Researcher: The surface this binder covers spans several strands, with the helices and loops around them, on a redoxin domain-containing protein from Gammaproteobacteria. The binder is a 67-residue minibinder.

The target sequence is: MGDWKMVIVYRGEHCPLCTNYLNEIEKYKNDFIKLGIDIIAVSADDRAQVHEHSKKLSITYPIAHGMKAGHMMRLGLYISMPRVKPDGMSETDHVFSEPALFIINSEGRVQIIDISNAPFARPDINSILSGIKFIRENNYPIRGTYNVRLNYE

The starting binder is: RRLSRRELRRLAREGGFDELARMALPDGDSIEVRHKPADDEVRYYRLRYRRRGRDPDDVEIELEEID

How do they fit together?

Modeller: The binder's second helix lies over a hydrophobic patch that includes target V7, I40, V42, L75, F102 and I104. Its first strand pairs with target I63 and H65, while its second strand and tail reach target R47. All structures and effects here come from computation, with interfaces scored rather than measured in experiments. Each mutant is compared with the parent, the best design so far.

Researcher: Binder E19, in the second helix, rests against target K5 and I104. What does E19->D do?

Modeller: It is predicted to diminish binding sharply, and the mutant has no reliable placement on the target. Aspartate keeps the charge but is one methylene shorter, so reach may matter here.

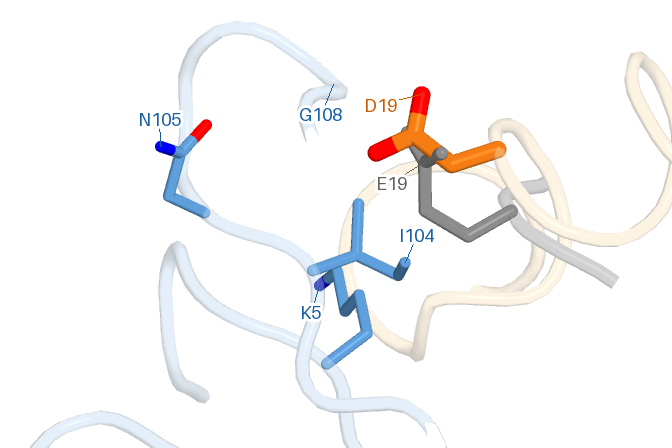
E19->D is overlaid on the parent's pose near target K5 and I104, with the old side chain gray, the new one orange and target residues blue. Each close-up shows one of several predicted models, with close polar atoms joined by dashes; only those that persist from model to model count as bonds in the text.

Researcher: Binder Y44, on the second strand, lies against target R47. What about Y44->F?

Modeller: That mutant is far inferior by the score, and its position on the target is uncertain. Only the hydroxyl is removed, which suggests it matters, although the parent's contacts show no hydrogen bond to the target that would explain why.

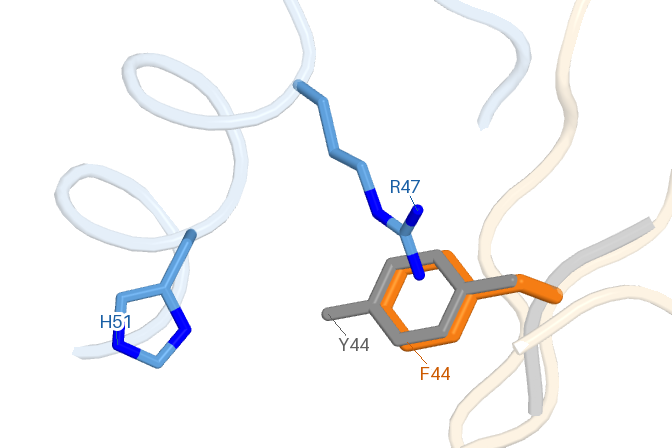
Y44->F is shown with target R47 and H51.

Researcher: The binder's C-terminal D67 hydrogen-bonds to target R47 through its backbone. How does D67->Q fare?

Modeller: It is predicted to diminish binding. The glutamine only grazes R47, and binder V33 loses contact with target P62. A negative side chain plausibly helps hold the tail near the arginine, even though the backbone makes the bond.

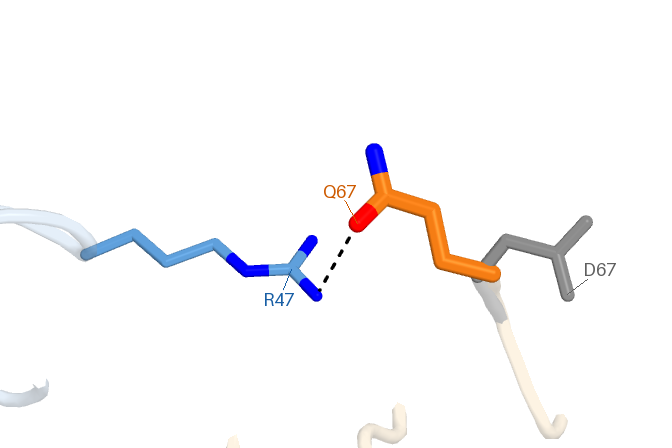
D67->Q is shown with target R47.

Researcher: Back at binder Y44, beside target R47, what happens with Y44->W?

Modeller: By the score, it is much inferior to the parent. Tryptophan keeps the R47 contact and adds target V50 and H65, so the extra contact does not pay off. Like phenylalanine, it lacks the hydroxyl, and its larger ring may also fit awkwardly.

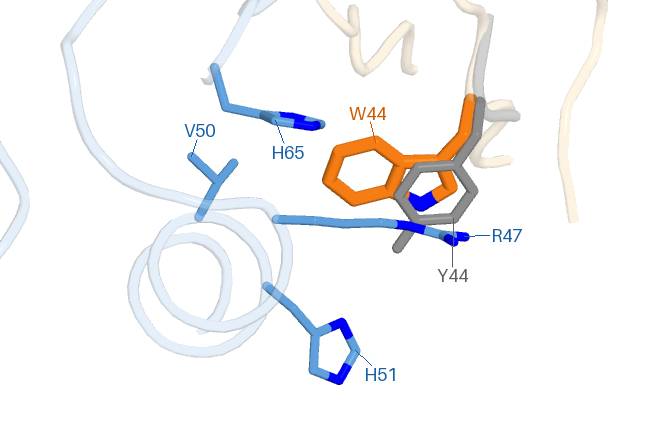
Y44->W is shown with target R47, V50 and H65.

Researcher: Binder E32, in the first strand, pairs backbone to backbone with target H65 and also leans on it. And E32->A?

Modeller: This is predicted to diminish binding greatly, leaving no dependable model of the complex. Alanine could still make the backbone bond, but it offers little surface to H65 and favors strands poorly. Either could undermine the pairing.

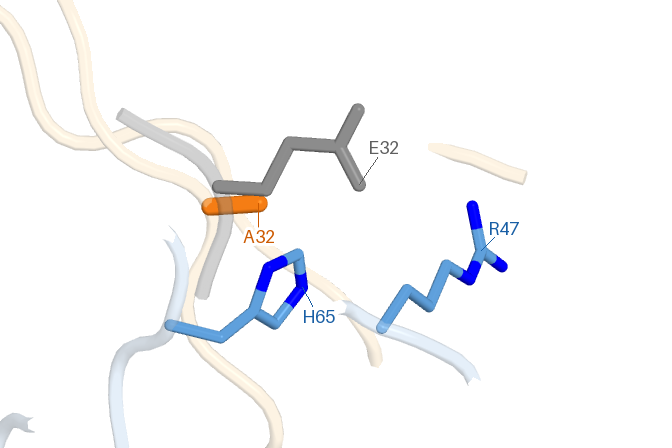
E32->A is shown with target R47 and H65.

Researcher: Binder A24 ends the second helix, touching target L75 and making a backbone hydrogen bond to target R74. What does A24->I give?

Modeller: It is predicted to boost binding, and this mutant becomes the parent. Isoleucine keeps both interactions and also reaches target H71. It probably fills space along the target helix that a methyl group leaves open.

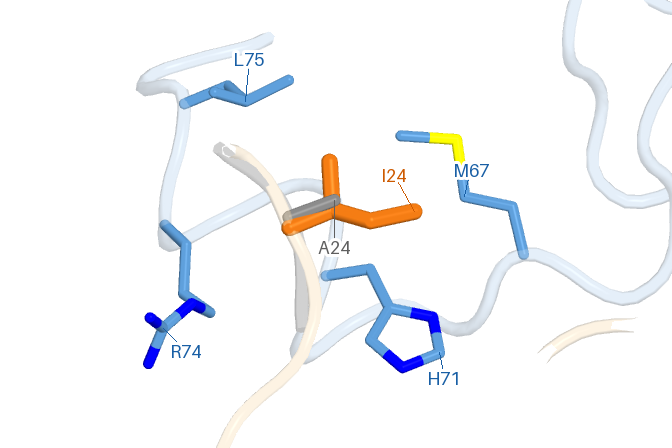
A24->I is shown with target H71, R74 and L75.

Researcher: Binder V33, in the first strand, sits against target P62 and A64. How about V33->M?

Modeller: The mutant is inferior by the score. Methionine touches target I63 and A64 but leaves P62, while binder L20 loses target I40 and binder I31 loses target G66. Compact, beta-branched valine suits a strand, and the longer chain may nudge its neighbors out of place.

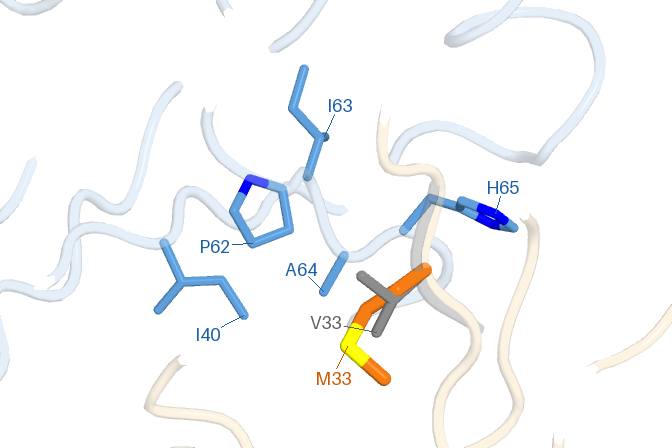
V33->M is shown with target P62, I63 and A64.

Researcher: In this parent, binder G15 in the first helix only brushes target K5 and D38. What comes of G15->Q?

Modeller: It is superior by the score, so the parent now carries both I24 and Q15. Glutamine makes just glancing contact with target M1, K5, D38, I39, I40 and P62, and a salt bridge appears elsewhere, between binder E32 and target R47. Replacing flexible glycine may steady the helix, but the contacts do not settle the cause.

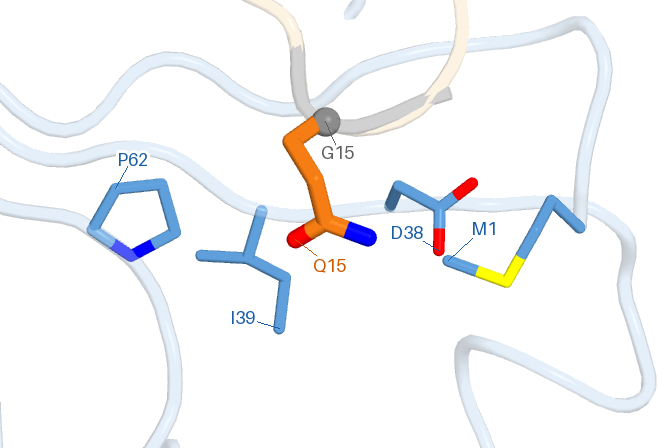
G15->Q is shown with target M1, D38, I39 and P62.

Researcher: Binder M23, in the second helix, nestles among target V7, L75, F102 and I104. What is the effect of M23->A?

Modeller: It is predicted to diminish binding substantially. Alanine merely skims target R74 and L75, and binder L20 loses target I40. Methionine's long, flexible side chain seems to anchor the helix in a hydrophobic hollow that alanine cannot fill.

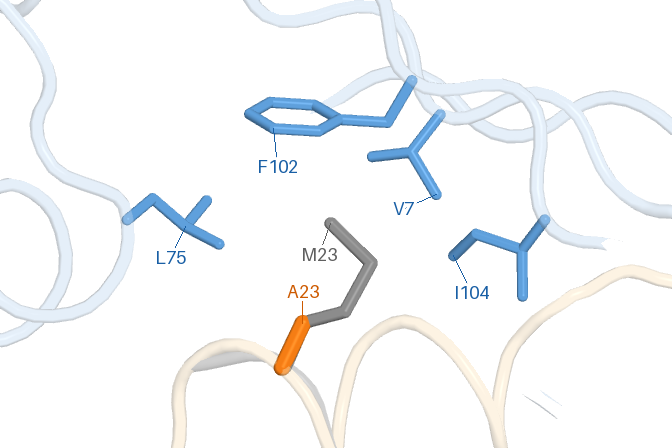
M23->A is shown with target V7, L75, F102 and I104.

Researcher: Binder I31, in the first strand, covers target A64, H65, G66 and M67. What about I31->V?

Modeller: By the score, it is inferior. Valine retains only faint contact with target H65, G66, M67 and H71, and the salt bridge from binder E32 to target R47 disappears. Both residues are beta-branched, so isoleucine's extra carbon is probably what makes the fit snug.

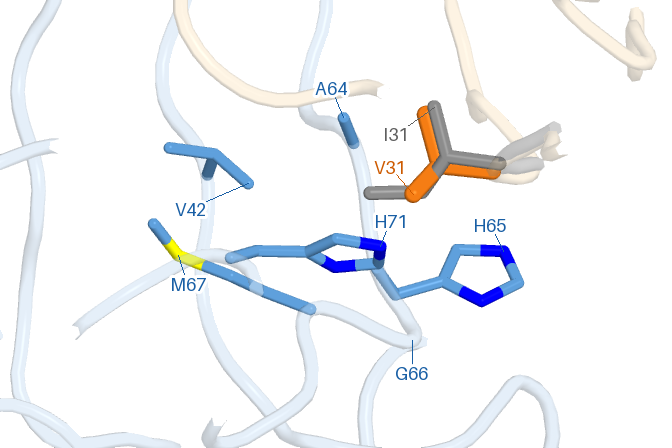
I31->V is shown with target A64, H65, G66 and M67.

Researcher: Binder E19 still meets target K5 and I104. What does E19->D do in the current parent?

Modeller: Again it is predicted to diminish binding sharply. This time there is a model to inspect, in which aspartate keeps K5 but misses I104. Binder L20 also loses target I40, binder P26 loses target R74, and the salt bridge to target R47 goes. That supports the idea that length matters as well as charge.

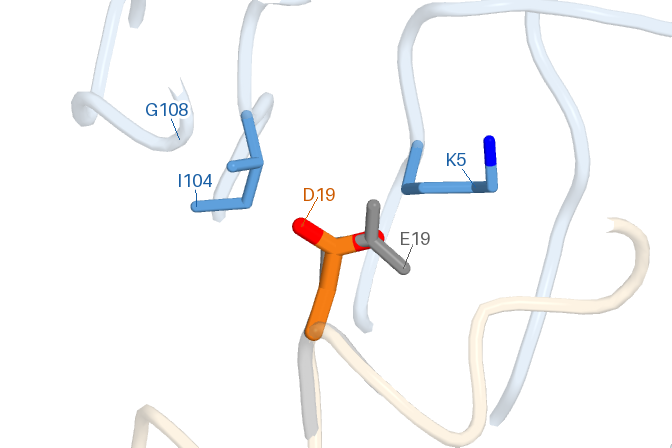
E19->D is shown with target K5 and I104.

Researcher: Binder E32 now has that salt bridge to target R47, besides pairing with and leaning on target H65. How does E32->Y compare?

Modeller: It is about level by the score, and the parent stays. Tyrosine keeps both interactions with H65 but gives up the salt bridge, while binder P26 loses target R74 and binder I31 loses target A64. Taken with the alanine mutant in an earlier parent, this suggests that a sizable side chain against H65 matters more than the charge.

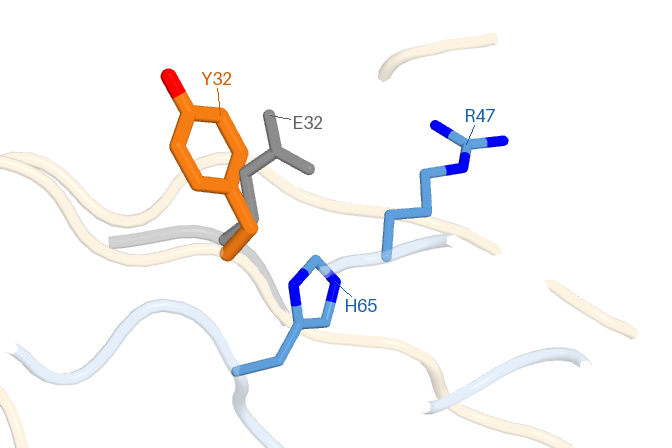
E32->Y is shown with target R47 and H65.

Researcher: Binder I24 contacts target H71 and L75, with its backbone bonded to target R74. What if it reverts, I24->A, with Q15 in place?

Modeller: The reversal is predicted to diminish binding. Alanine keeps R74 and L75 but no longer reaches H71. Binder L20 loses target I40, binder M23 loses target V7, and the salt bridge to target R47 is gone. Isoleucine's benefit holds with or without Q15, perhaps because it helps seat the whole helix.

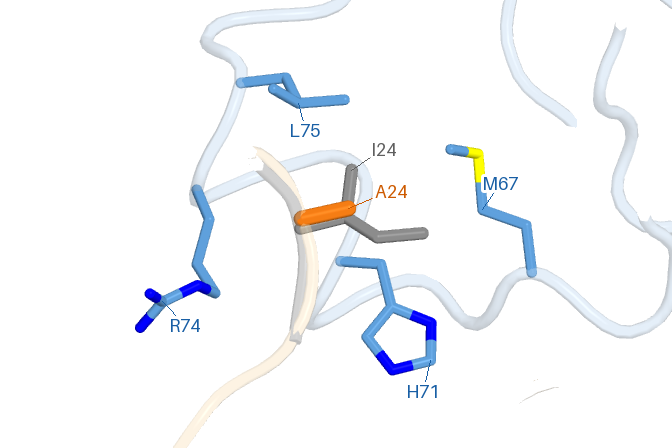
I24->A is shown with target H71, R74 and L75.

Researcher: At the same binder position, against target H71, R74 and L75, how does I24->W do?

Modeller: It comes out far inferior by the score. Tryptophan keeps those interactions and adds target V42 and M67, but binder E19 loses target I104, binder L20 loses V42, and binder R34 loses target V50. The ring probably crowds its neighbors, so this space seems to suit a medium-sized side chain.

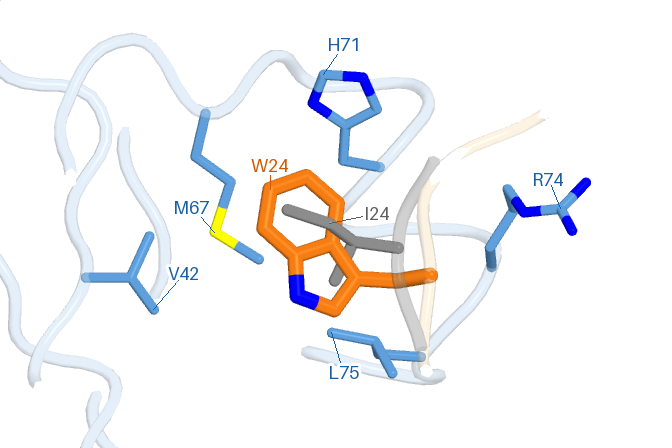
I24->W is shown with target V42, M67, H71 and L75.

Researcher: Binder Y44 still lies against target R47. What does Y44->R do?

Modeller: It is predicted to diminish binding severely, and the mutant cannot be placed with confidence. A positive charge beside R47 may be repelled. But the neutral replacements also fare badly, so the broader inference is that this site favors tyrosine's particular shape and hydroxyl.

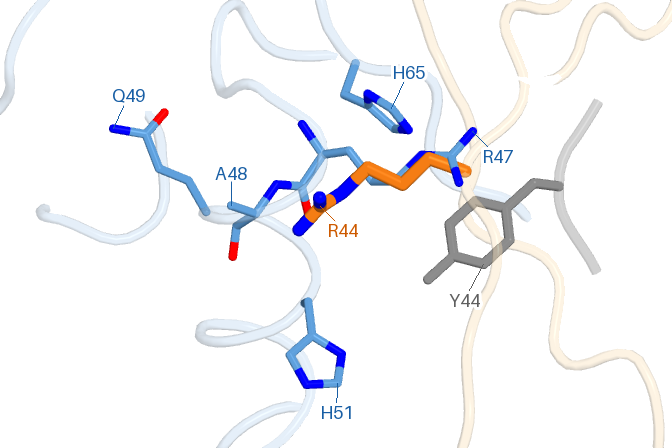
Y44->R is overlaid on the parent's pose near target R47, H51 and H65.

Researcher: Binder H35, in the first strand, hydrogen-bonds to the backbone of target T60 and rests on target Y61 and P62. What about H35->V?

Modeller: The score makes it markedly inferior. Valine loses T60 and Y61 and hardly meets P62, and binder R34 loses target V50. With neither a polar group nor a flat ring, it seems unable to hold this target loop.

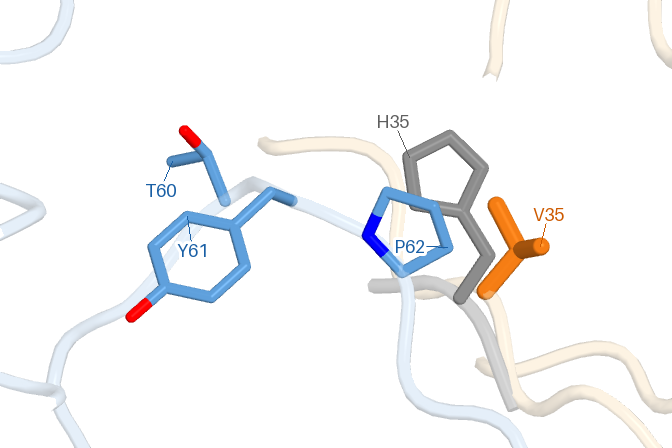
H35->V is shown with target T60, Y61 and P62.

Researcher: And H35->Y, replacing that same binder histidine at target T60, Y61 and P62?

Modeller: It is predicted to diminish binding, though less than valine. Tyrosine keeps Y61 and P62 but lacks the bond to T60, and the salt bridge from binder E32 to target R47 is lost. A ring apparently recovers part of histidine's role, while the hydrogen bond may depend on its nitrogen's position.

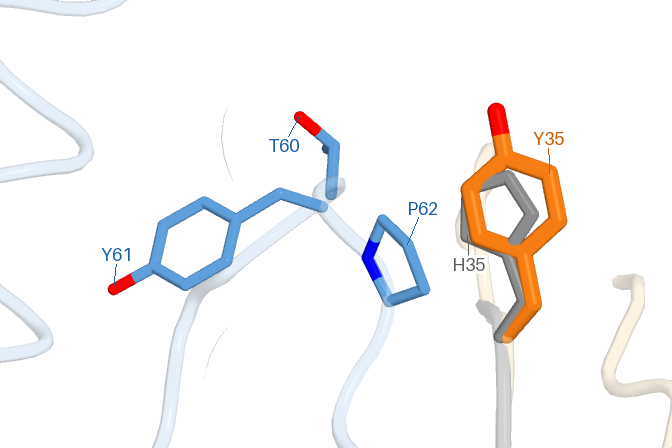
H35->Y is shown with target T60, Y61 and P62.

Researcher: Which design is best overall?

Modeller: The one carrying A24->I and G15->Q. It is far superior to the start by the score, and its predicted interface is confident.

Its sequence is: RRLSRRELRRLAREQGFDELARMILPDGDSIEVRHKPADDEVRYYRLRYRRRGRDPDDVEIELEEID

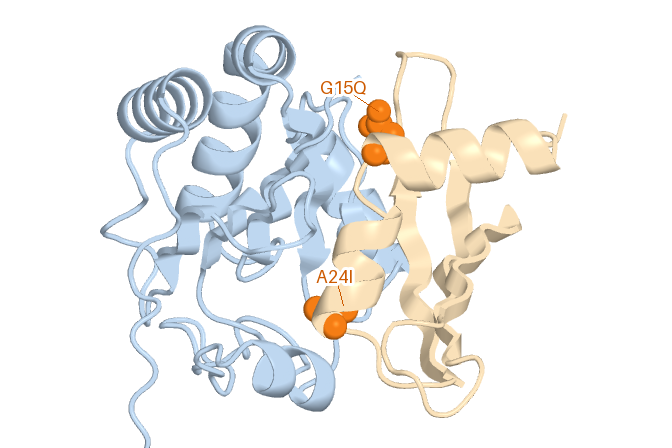
The whole final complex is shown with the target pale blue, the binder pale orange and the side chains of Q15 and I24 as orange spheres.

Researcher: So what does this target want from a binder?

Modeller: Along the binder's second helix, the predictions favor a long hydrophobic side chain at M23, among target V7, L75, F102 and I104, and a medium one at I24, against target H71 and L75. Binder E19 appears to need its full length to span target K5 and I104. Binder F17 and L20 also cover the hydrophobic patch, but no mutant tests them. At binder position 15, glutamine is preferred to glycine.

In the first strand, they favor backbone pairing with target I63 and H65, supported by binder I31 and V33 and a sizable residue at 32, either glutamate or tyrosine. Binder H35 supplies both a ring and a hydrogen bond for the target's T60 to P62 loop. Near target R47, binder Y44 and the acidic D67 are preferred.

The predictions argue against shortening binder E19, M23, I24, I31 or E32, replacing Y44 or H35, lengthening V33, or putting tryptophan at 24. They favor side chains that fill the available space while leaving their neighbors' contacts intact.